Engineer: What surface does this nanobody cover on y4jC, an uncharacterized protein from Sinorhizobium fredii?

Target: MIGPSRGLRIMVATQPVDFRRGMNGLVALVGSALLADPYCGDIFVFRAKRCDRLRCIYWDGSGMILSTKWLESGKFIFPPVKDGALHMSPEEFSLLVAGLDWTRVKRKPVKRPTKVA

Starting nanobody: QVQLVESGGGLVQPGGSLRLSCAASGFTFTSGDFNIMGWFRQAPGQGLEAVAAINLSDGSTYYADSVKGRFTISRDNSKNTLYLQMNSLRAEDTAVYYCAALGFSRGGDLQIKSYWGQGTLVTVSS

Backbone model:
Amino acid sequence: MIGPSRGLRIMVATQPVDFRRGMNGLVALVGSALLADPYCGDIFVFRAKRCDRLRCIYWDGSGMILSTKWLESGKFIFPPVKDGALHMSPEEFSLLVAGLDWTRVKRKPVKRPTKVA
Amino acid sequence: QVQLVESGGGLVQPGGSLRLSCAASGFTFTSGDFNIMGWFRQAPGQGLEAVAAINLSDGSTYYADSVKGRFTISRDNSKNTLYLQMNSLRAEDTAVYYCAALGFSRGGDLQIKSYWGQGTLVTVSS
């Protein structure tokens, strides 16, 4: 297979959404608010105003998938928006959807190990 | 069946060191099943705090400001074990420490994967 574009992309809507919108409404928001193609295979992430609920949509090749999660306690912790579009790495997404506050940890560059334990 | 088993906790004096281990089974660190593993802690009456994490794909490490320079996260892929070396321990490091493996998968519903050990108690007291 040719192509350097590998890896999952995750795009987060910067504004909360009213979750009375169904899947069609969220698909429309990908186009109108995120200016992105909802059928590209990326995961698009939306949050409720209270930040205790999260919805993700993605095109899997044959259909649009909607997944939702709510936290029994606490809120999803989103990073501050800095340029109007919010992209997230797979590891950041994994921490976000687990409901963990990862905004207080900072990446350290990978050091070559002097020994492998 | 994914399992995470922590060990290495105990009682230690301020300024001392401990090394925590988290033995994983049901997946390998190199399989791609999880994006990140980390250590999280909870002191009595406090919420859960992220301590350190490591990206399983590229080895990038992340640390809370409160532990940076004192704690080192590492892994051994051949033993399928995650480590936390804790140096210069302080009373405020007293907590139950949890190992976690986090990720997600596609292929239908988006599956969020979050597995946790039962925790190991670290007490820093003179």

Analyst: It covers a largely hydrophobic face of strands and helix, plus a basic loop. CDR3 lies across the hydrophobic face, CDR1 meets the helix, and CDR2 runs beside target residues V105 to K108. Numbering is sequential along each chain. All structures and binding outcomes here are computational estimates, and none has been measured.

Engineer: Call the best nanobody so far the template, and compare each variant with it. Characterise the outcome of D109F.

Analyst: Predicted binding is impaired. D109 in CDR3 only grazes target Y58, I65, L66 and S67. The phenylalanine variant has no reliable pose, and those light contacts don't explain the loss.

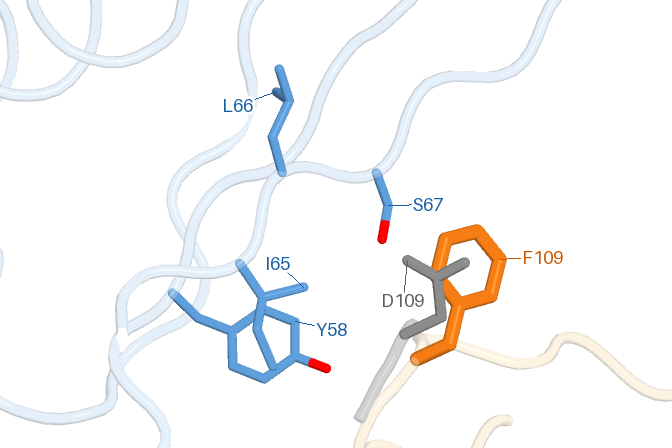
D109F is shown with the old side chain gray, the new one orange, and target Y58, I65, L66 and S67 blue. Throughout, dashed lines are the polar contacts of just the one model drawn; only those that persist from model to model count as bonds in the text.

Engineer: Does R106P enhance binding?

Analyst: No, it sharply reduces predicted binding. R106 in CDR3 rests against target L8, I43 and Y58 and hydrogen-bonds to the G41 backbone. Proline cannot donate that bond, which may matter in this template, but no dependable pose shows the cause.

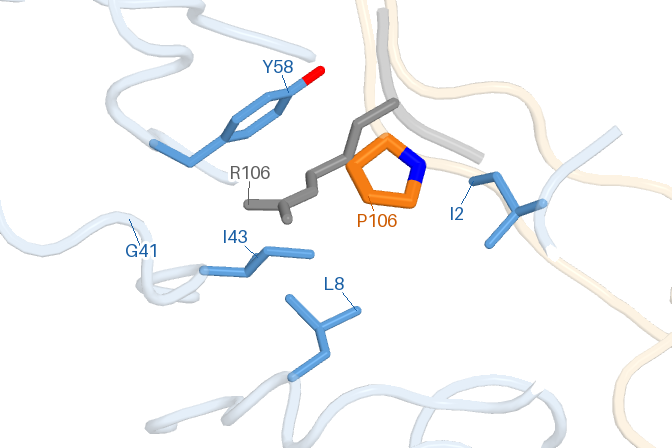
R106P is shown beside target L8, G41, I43 and Y58.

Engineer: I need a binder at least as good as the template. Does N35F+S105R+R106P clear that bar?

Analyst: No, it is predicted to fall far short, with no settled pose. N35 in CDR1 hydrogen-bonds to target S94, which a phenylalanine side chain cannot do, while binder S105 has no steady partner. R106P alone could account for the drop.

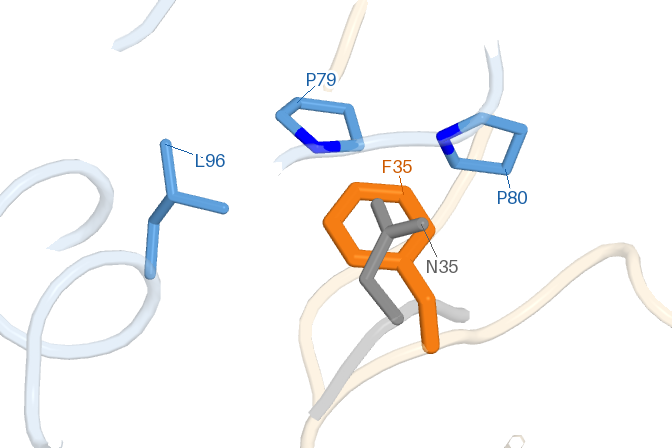
N35F is shown near target P79, P80 and L96, with the old binder overlaid on the new pose.

Engineer: Would R106I+G107L+G108Y disrupt binding?

Analyst: No, modelled binding looks undisturbed, and the template stays. I106 still touches target I43 and Y58, and its backbone bonds to Y58 in place of the two glycines. Contacts with target L8 and G41 at that position disappear, while L107 and Y108 add little. Gains and losses seem to balance.

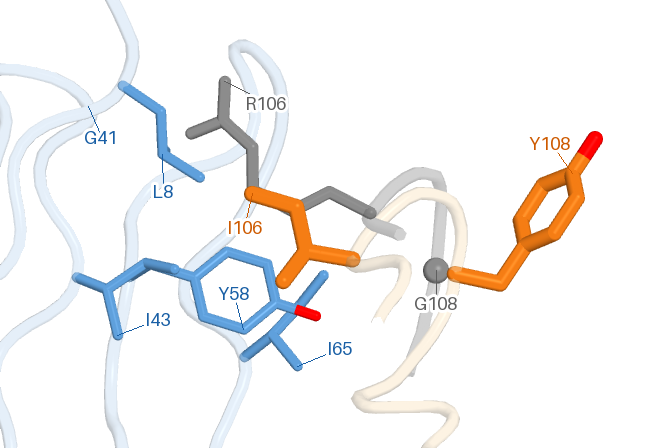
R106I and G108Y are shown with target L8, G41, I43, Y58 and I65.

Engineer: Characterise the outcome of T61E+F104I+L110M.

Analyst: Computed binding is severely impaired, and the pose is uncertain. T61 in CDR2 pairs backbones with target K108. In CDR3, F104 sits against target L8, I43, P90 and F93, and L110 against target C56, Y58 and F93. Reshaping both hydrophobic side chains may spoil their fit, though no mutation is isolated.

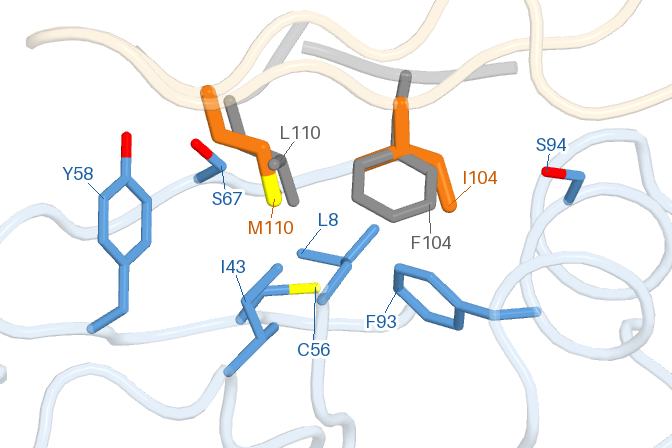
F104I and L110M are shown among target L8, I43, C56, Y58 and F93.

Engineer: Does L110W enhance binding?

Analyst: No, predicted binding drops steeply. Besides its hydrophobic contacts, L110 makes a backbone hydrogen bond to target S67. Tryptophan is probably too bulky for this spot, though the variant cannot be placed reliably.

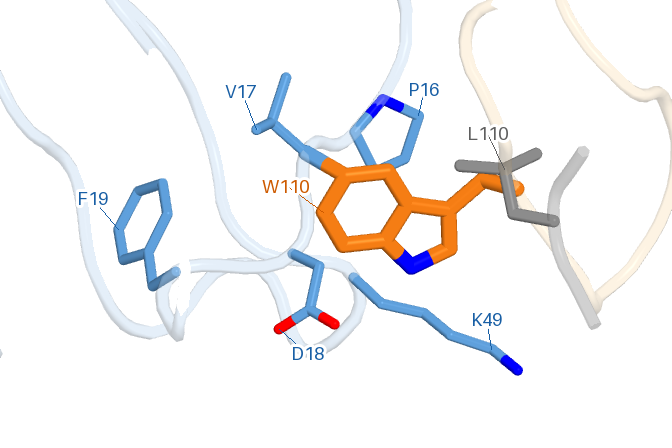
L110W is shown near target P16, V17, D18, F19 and K49, with the old binder overlaid on the new pose.

Engineer: Does F104W+D109M+I112L at least match the template?

Analyst: No, it is expected to fall well below it. This enlarges F104 within its hydrophobic cluster, replaces the lightly engaged D109, and changes the branching of I112, which touches target V97. Crowding is plausible, but there is no trustworthy pose and no single mutation to blame.

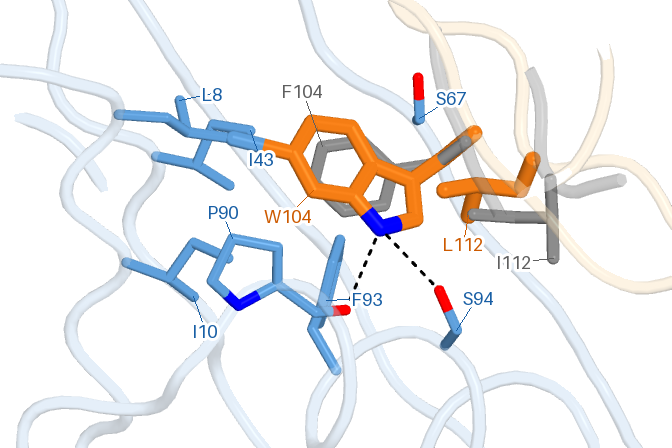
F104W and I112L are shown with target L8, I10, I43, P90 and F93.

Engineer: Would S114I disrupt binding?

Analyst: Yes, the prediction is a major disruption, without a clear pose. S114 in CDR3 just brushes target A98. A larger, branched side chain may not fit, but that faint contact explains little.

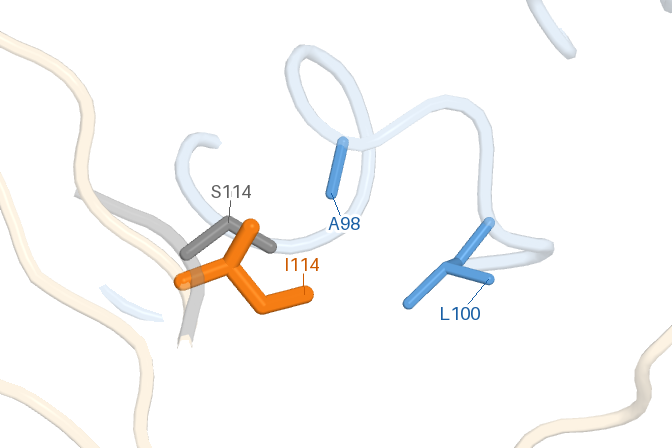
S114I is shown beside target A98 and L100.

Engineer: How would you characterise G103E?

Analyst: Predicted binding is greatly impaired. G103 in CDR3 skims target S94, and the glutamate variant finds no convincing placement. The loop may need glycine's small size or backbone freedom here.

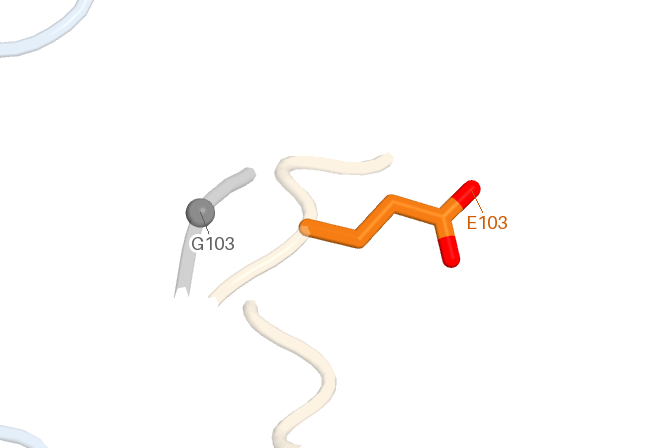
G103E is shown with the old binder overlaid on the new pose.

Engineer: Does I36N+R106I+D109Y strengthen binding?

Analyst: No, modelled binding is much weaker, and the pose is unresolved. I36 in CDR1 leans on target E91, S94 and L95, where polar asparagine may pack poorly. R106I was tolerated in another combination, so I36N and D109Y are likelier causes, though neither is isolated.

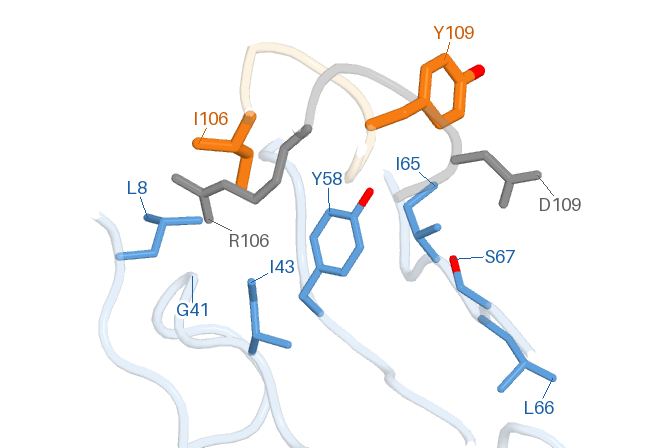
R106I and D109Y are shown with target L8, I43, Y58, I65 and L66.

Engineer: Is N55H at least as good as the template?

Analyst: Yes, it roughly matches it in predicted binding, so the template stays. In CDR2, histidine keeps asparagine's hydrogen bond to target E91 and adds one to target R107. Other contacts shift, and losing the backbone bond between binder T61 and target K108 may help cancel the gains.

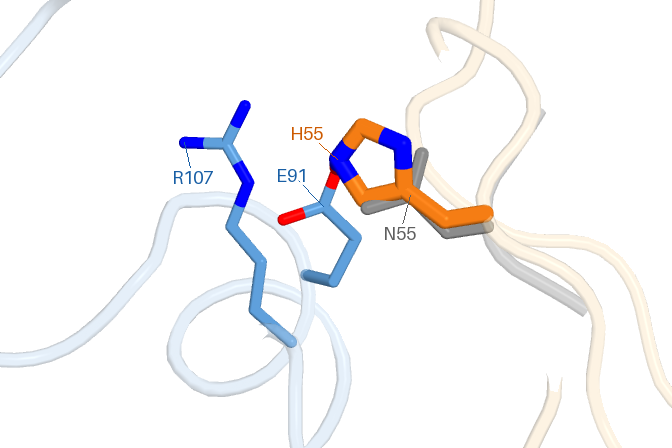
N55H is shown with target E91 and R107.

Engineer: Would G103R disrupt binding?

Analyst: Yes, computed binding is badly disrupted, with no reliable pose. Both charges now fare poorly in place of this glycine near target S94, suggesting a problem of size or backbone shape.

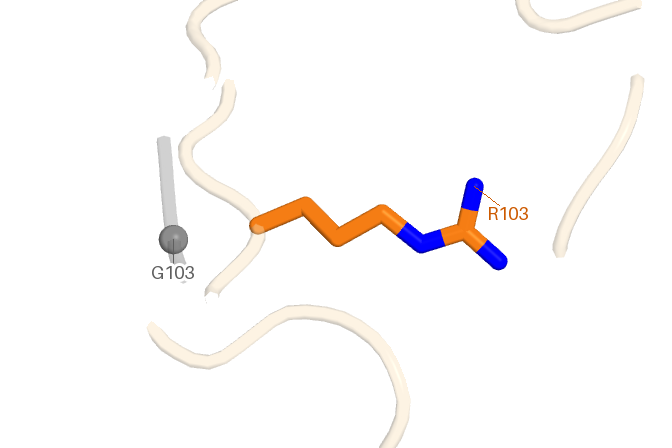
G103R is shown with the old binder overlaid on the new pose.

Engineer: Characterise the outcome of L102S.

Analyst: Predicted binding is heavily impaired. L102 in CDR3 joins the binder's framework residues F40 and W116 around target L100. Small, polar serine probably leaves that hydrophobic cluster incomplete, although its pose is uncertain.

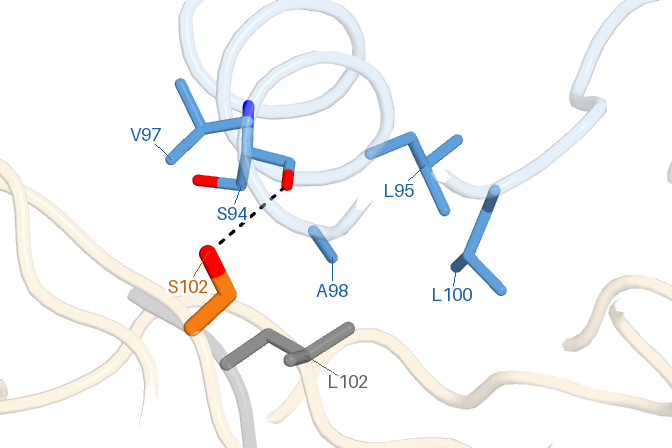
L102S is shown with target S94, L95, V97, A98 and L100.

Engineer: Does N55S+S105R+D109F enhance binding?

Analyst: Yes, it enhances predicted binding and becomes the template. S55 keeps the hydrogen bond to target E91, and binder S57 adds another. F109 now lies against target L66, while R105 has no steady partner. D109F alone was worse, so its effect appears to depend on its companions, and the credit belongs to the combination.

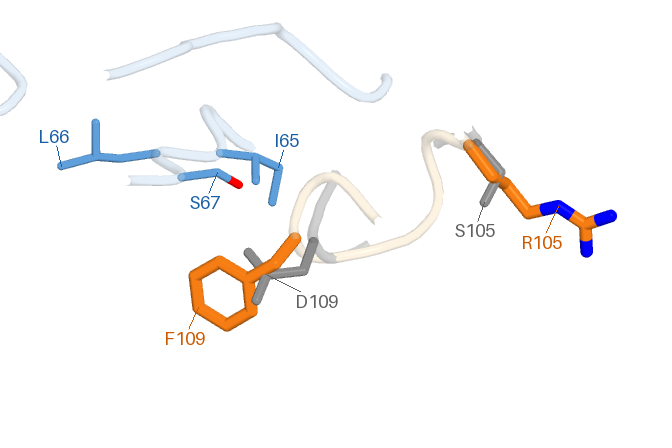
D109F and S105R are shown with target I65, L66 and S67.

Engineer: With that template as the bar, does R106P clear it?

Analyst: Yes, it is predicted to surpass it slightly, and is carried forward. Proline gives up the bond to target G41 but still meets L8, I43 and Y58. The backbones of binder F109 and L110 now bond to target Y58, replacing G108, and binder F104 reaches target I10. This mutation was very costly earlier, so the altered neighbours may let the loop accommodate it.

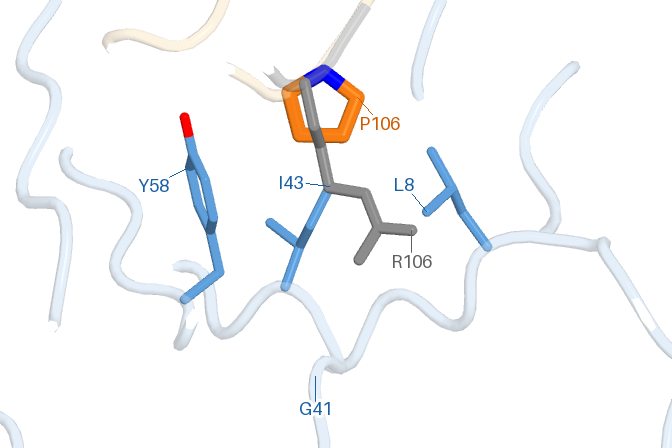
R106P is shown with target L8, G41, I43 and Y58.

Engineer: Would G108P disrupt binding?

Analyst: No, it slightly enhances modelled binding and joins the template. At this CDR3 position, both glycine and proline merely graze target Y58 and I65. The contacts don't explain the gain, though proline may stiffen the loop in a suitable shape.

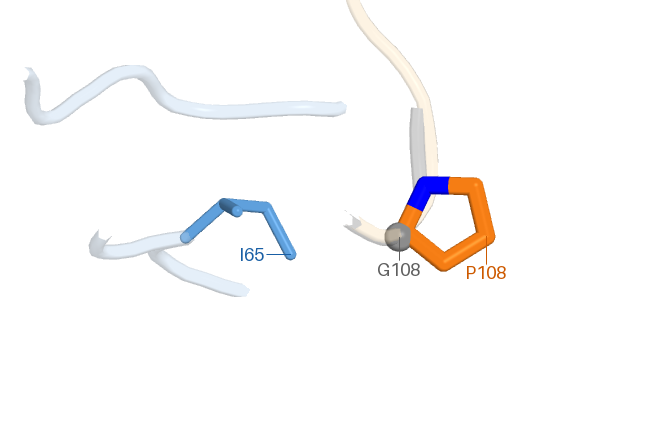
G108P is shown beside target I65.

Engineer: Characterise the outcome of D58G+L110D+I112V.

Analyst: Predicted binding is strongly impaired, so the template stays. G58 in CDR2 loses the salt bridge to target R107. D110 hydrogen-bonds to target Y58 and S67 but abandons C56 and F93, and V112 keeps target V97 while losing K69. Putting a charge in a hydrophobic site is probably costly, but all three mutations may contribute.

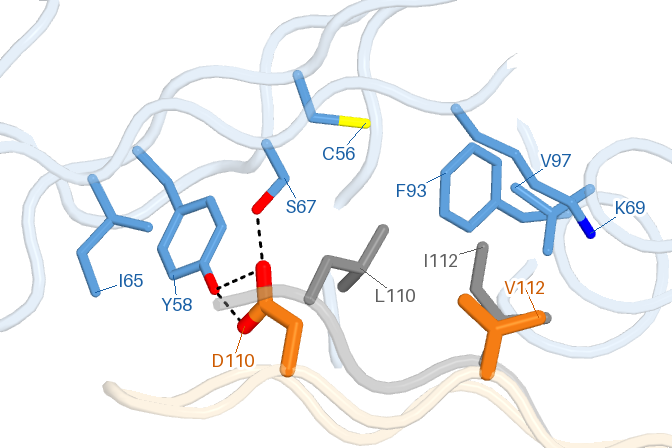
L110D and I112V are shown with target C56, Y58, S67, K69, F93 and V97.

Engineer: Which design is best overall?

Analyst: The one carrying N55S+S105R+R106P+G108P+D109F. It is predicted to bind far better than the start, with a confidently modelled interface.

Final nanobody: QVQLVESGGGLVQPGGSLRLSCAASGFTFTSGDFNIMGWFRQAPGQGLEAVAAISLSDGSTYYADSVKGRFTISRDNSKNTLYLQMNSLRAEDTAVYYCAALGFRPGPFLQIKSYWGQGTLVTVSS

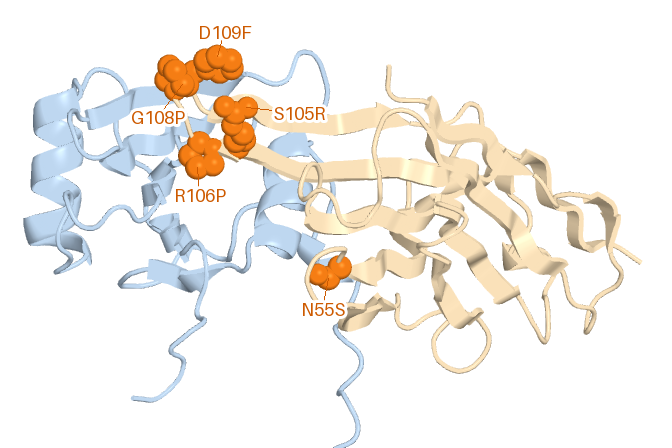
The final complex is shown with the target pale blue, the binder pale orange and the mutated side chains as orange spheres.

Engineer: What does this target want from a binder?

Analyst: The predictions favor well-fitted hydrophobic side chains in CDR3: F104 against target L8, I43 and F93, L110 against target C56 and F93, I112 against target V97, and L102 with F40 and W116 around target L100. They also favor CDR3 backbone hydrogen bonds to target Y58 and S67.

Polar contacts surround that core. Binder S55 and S57 bond to target E91, binder D58 and D65 pair with target R107 and K106, and binder T61 and Y63 bond to that basic loop's backbone.

The predictions argue for keeping binder G103 and S114 small, and against serine at 102 or tryptophan, and probably charge, at 110. Binder F109 and P106 are favored only in combination with other mutations, and P108 adds a little in that setting, so avoid carrying them into another design one at a time without checking the surrounding loop.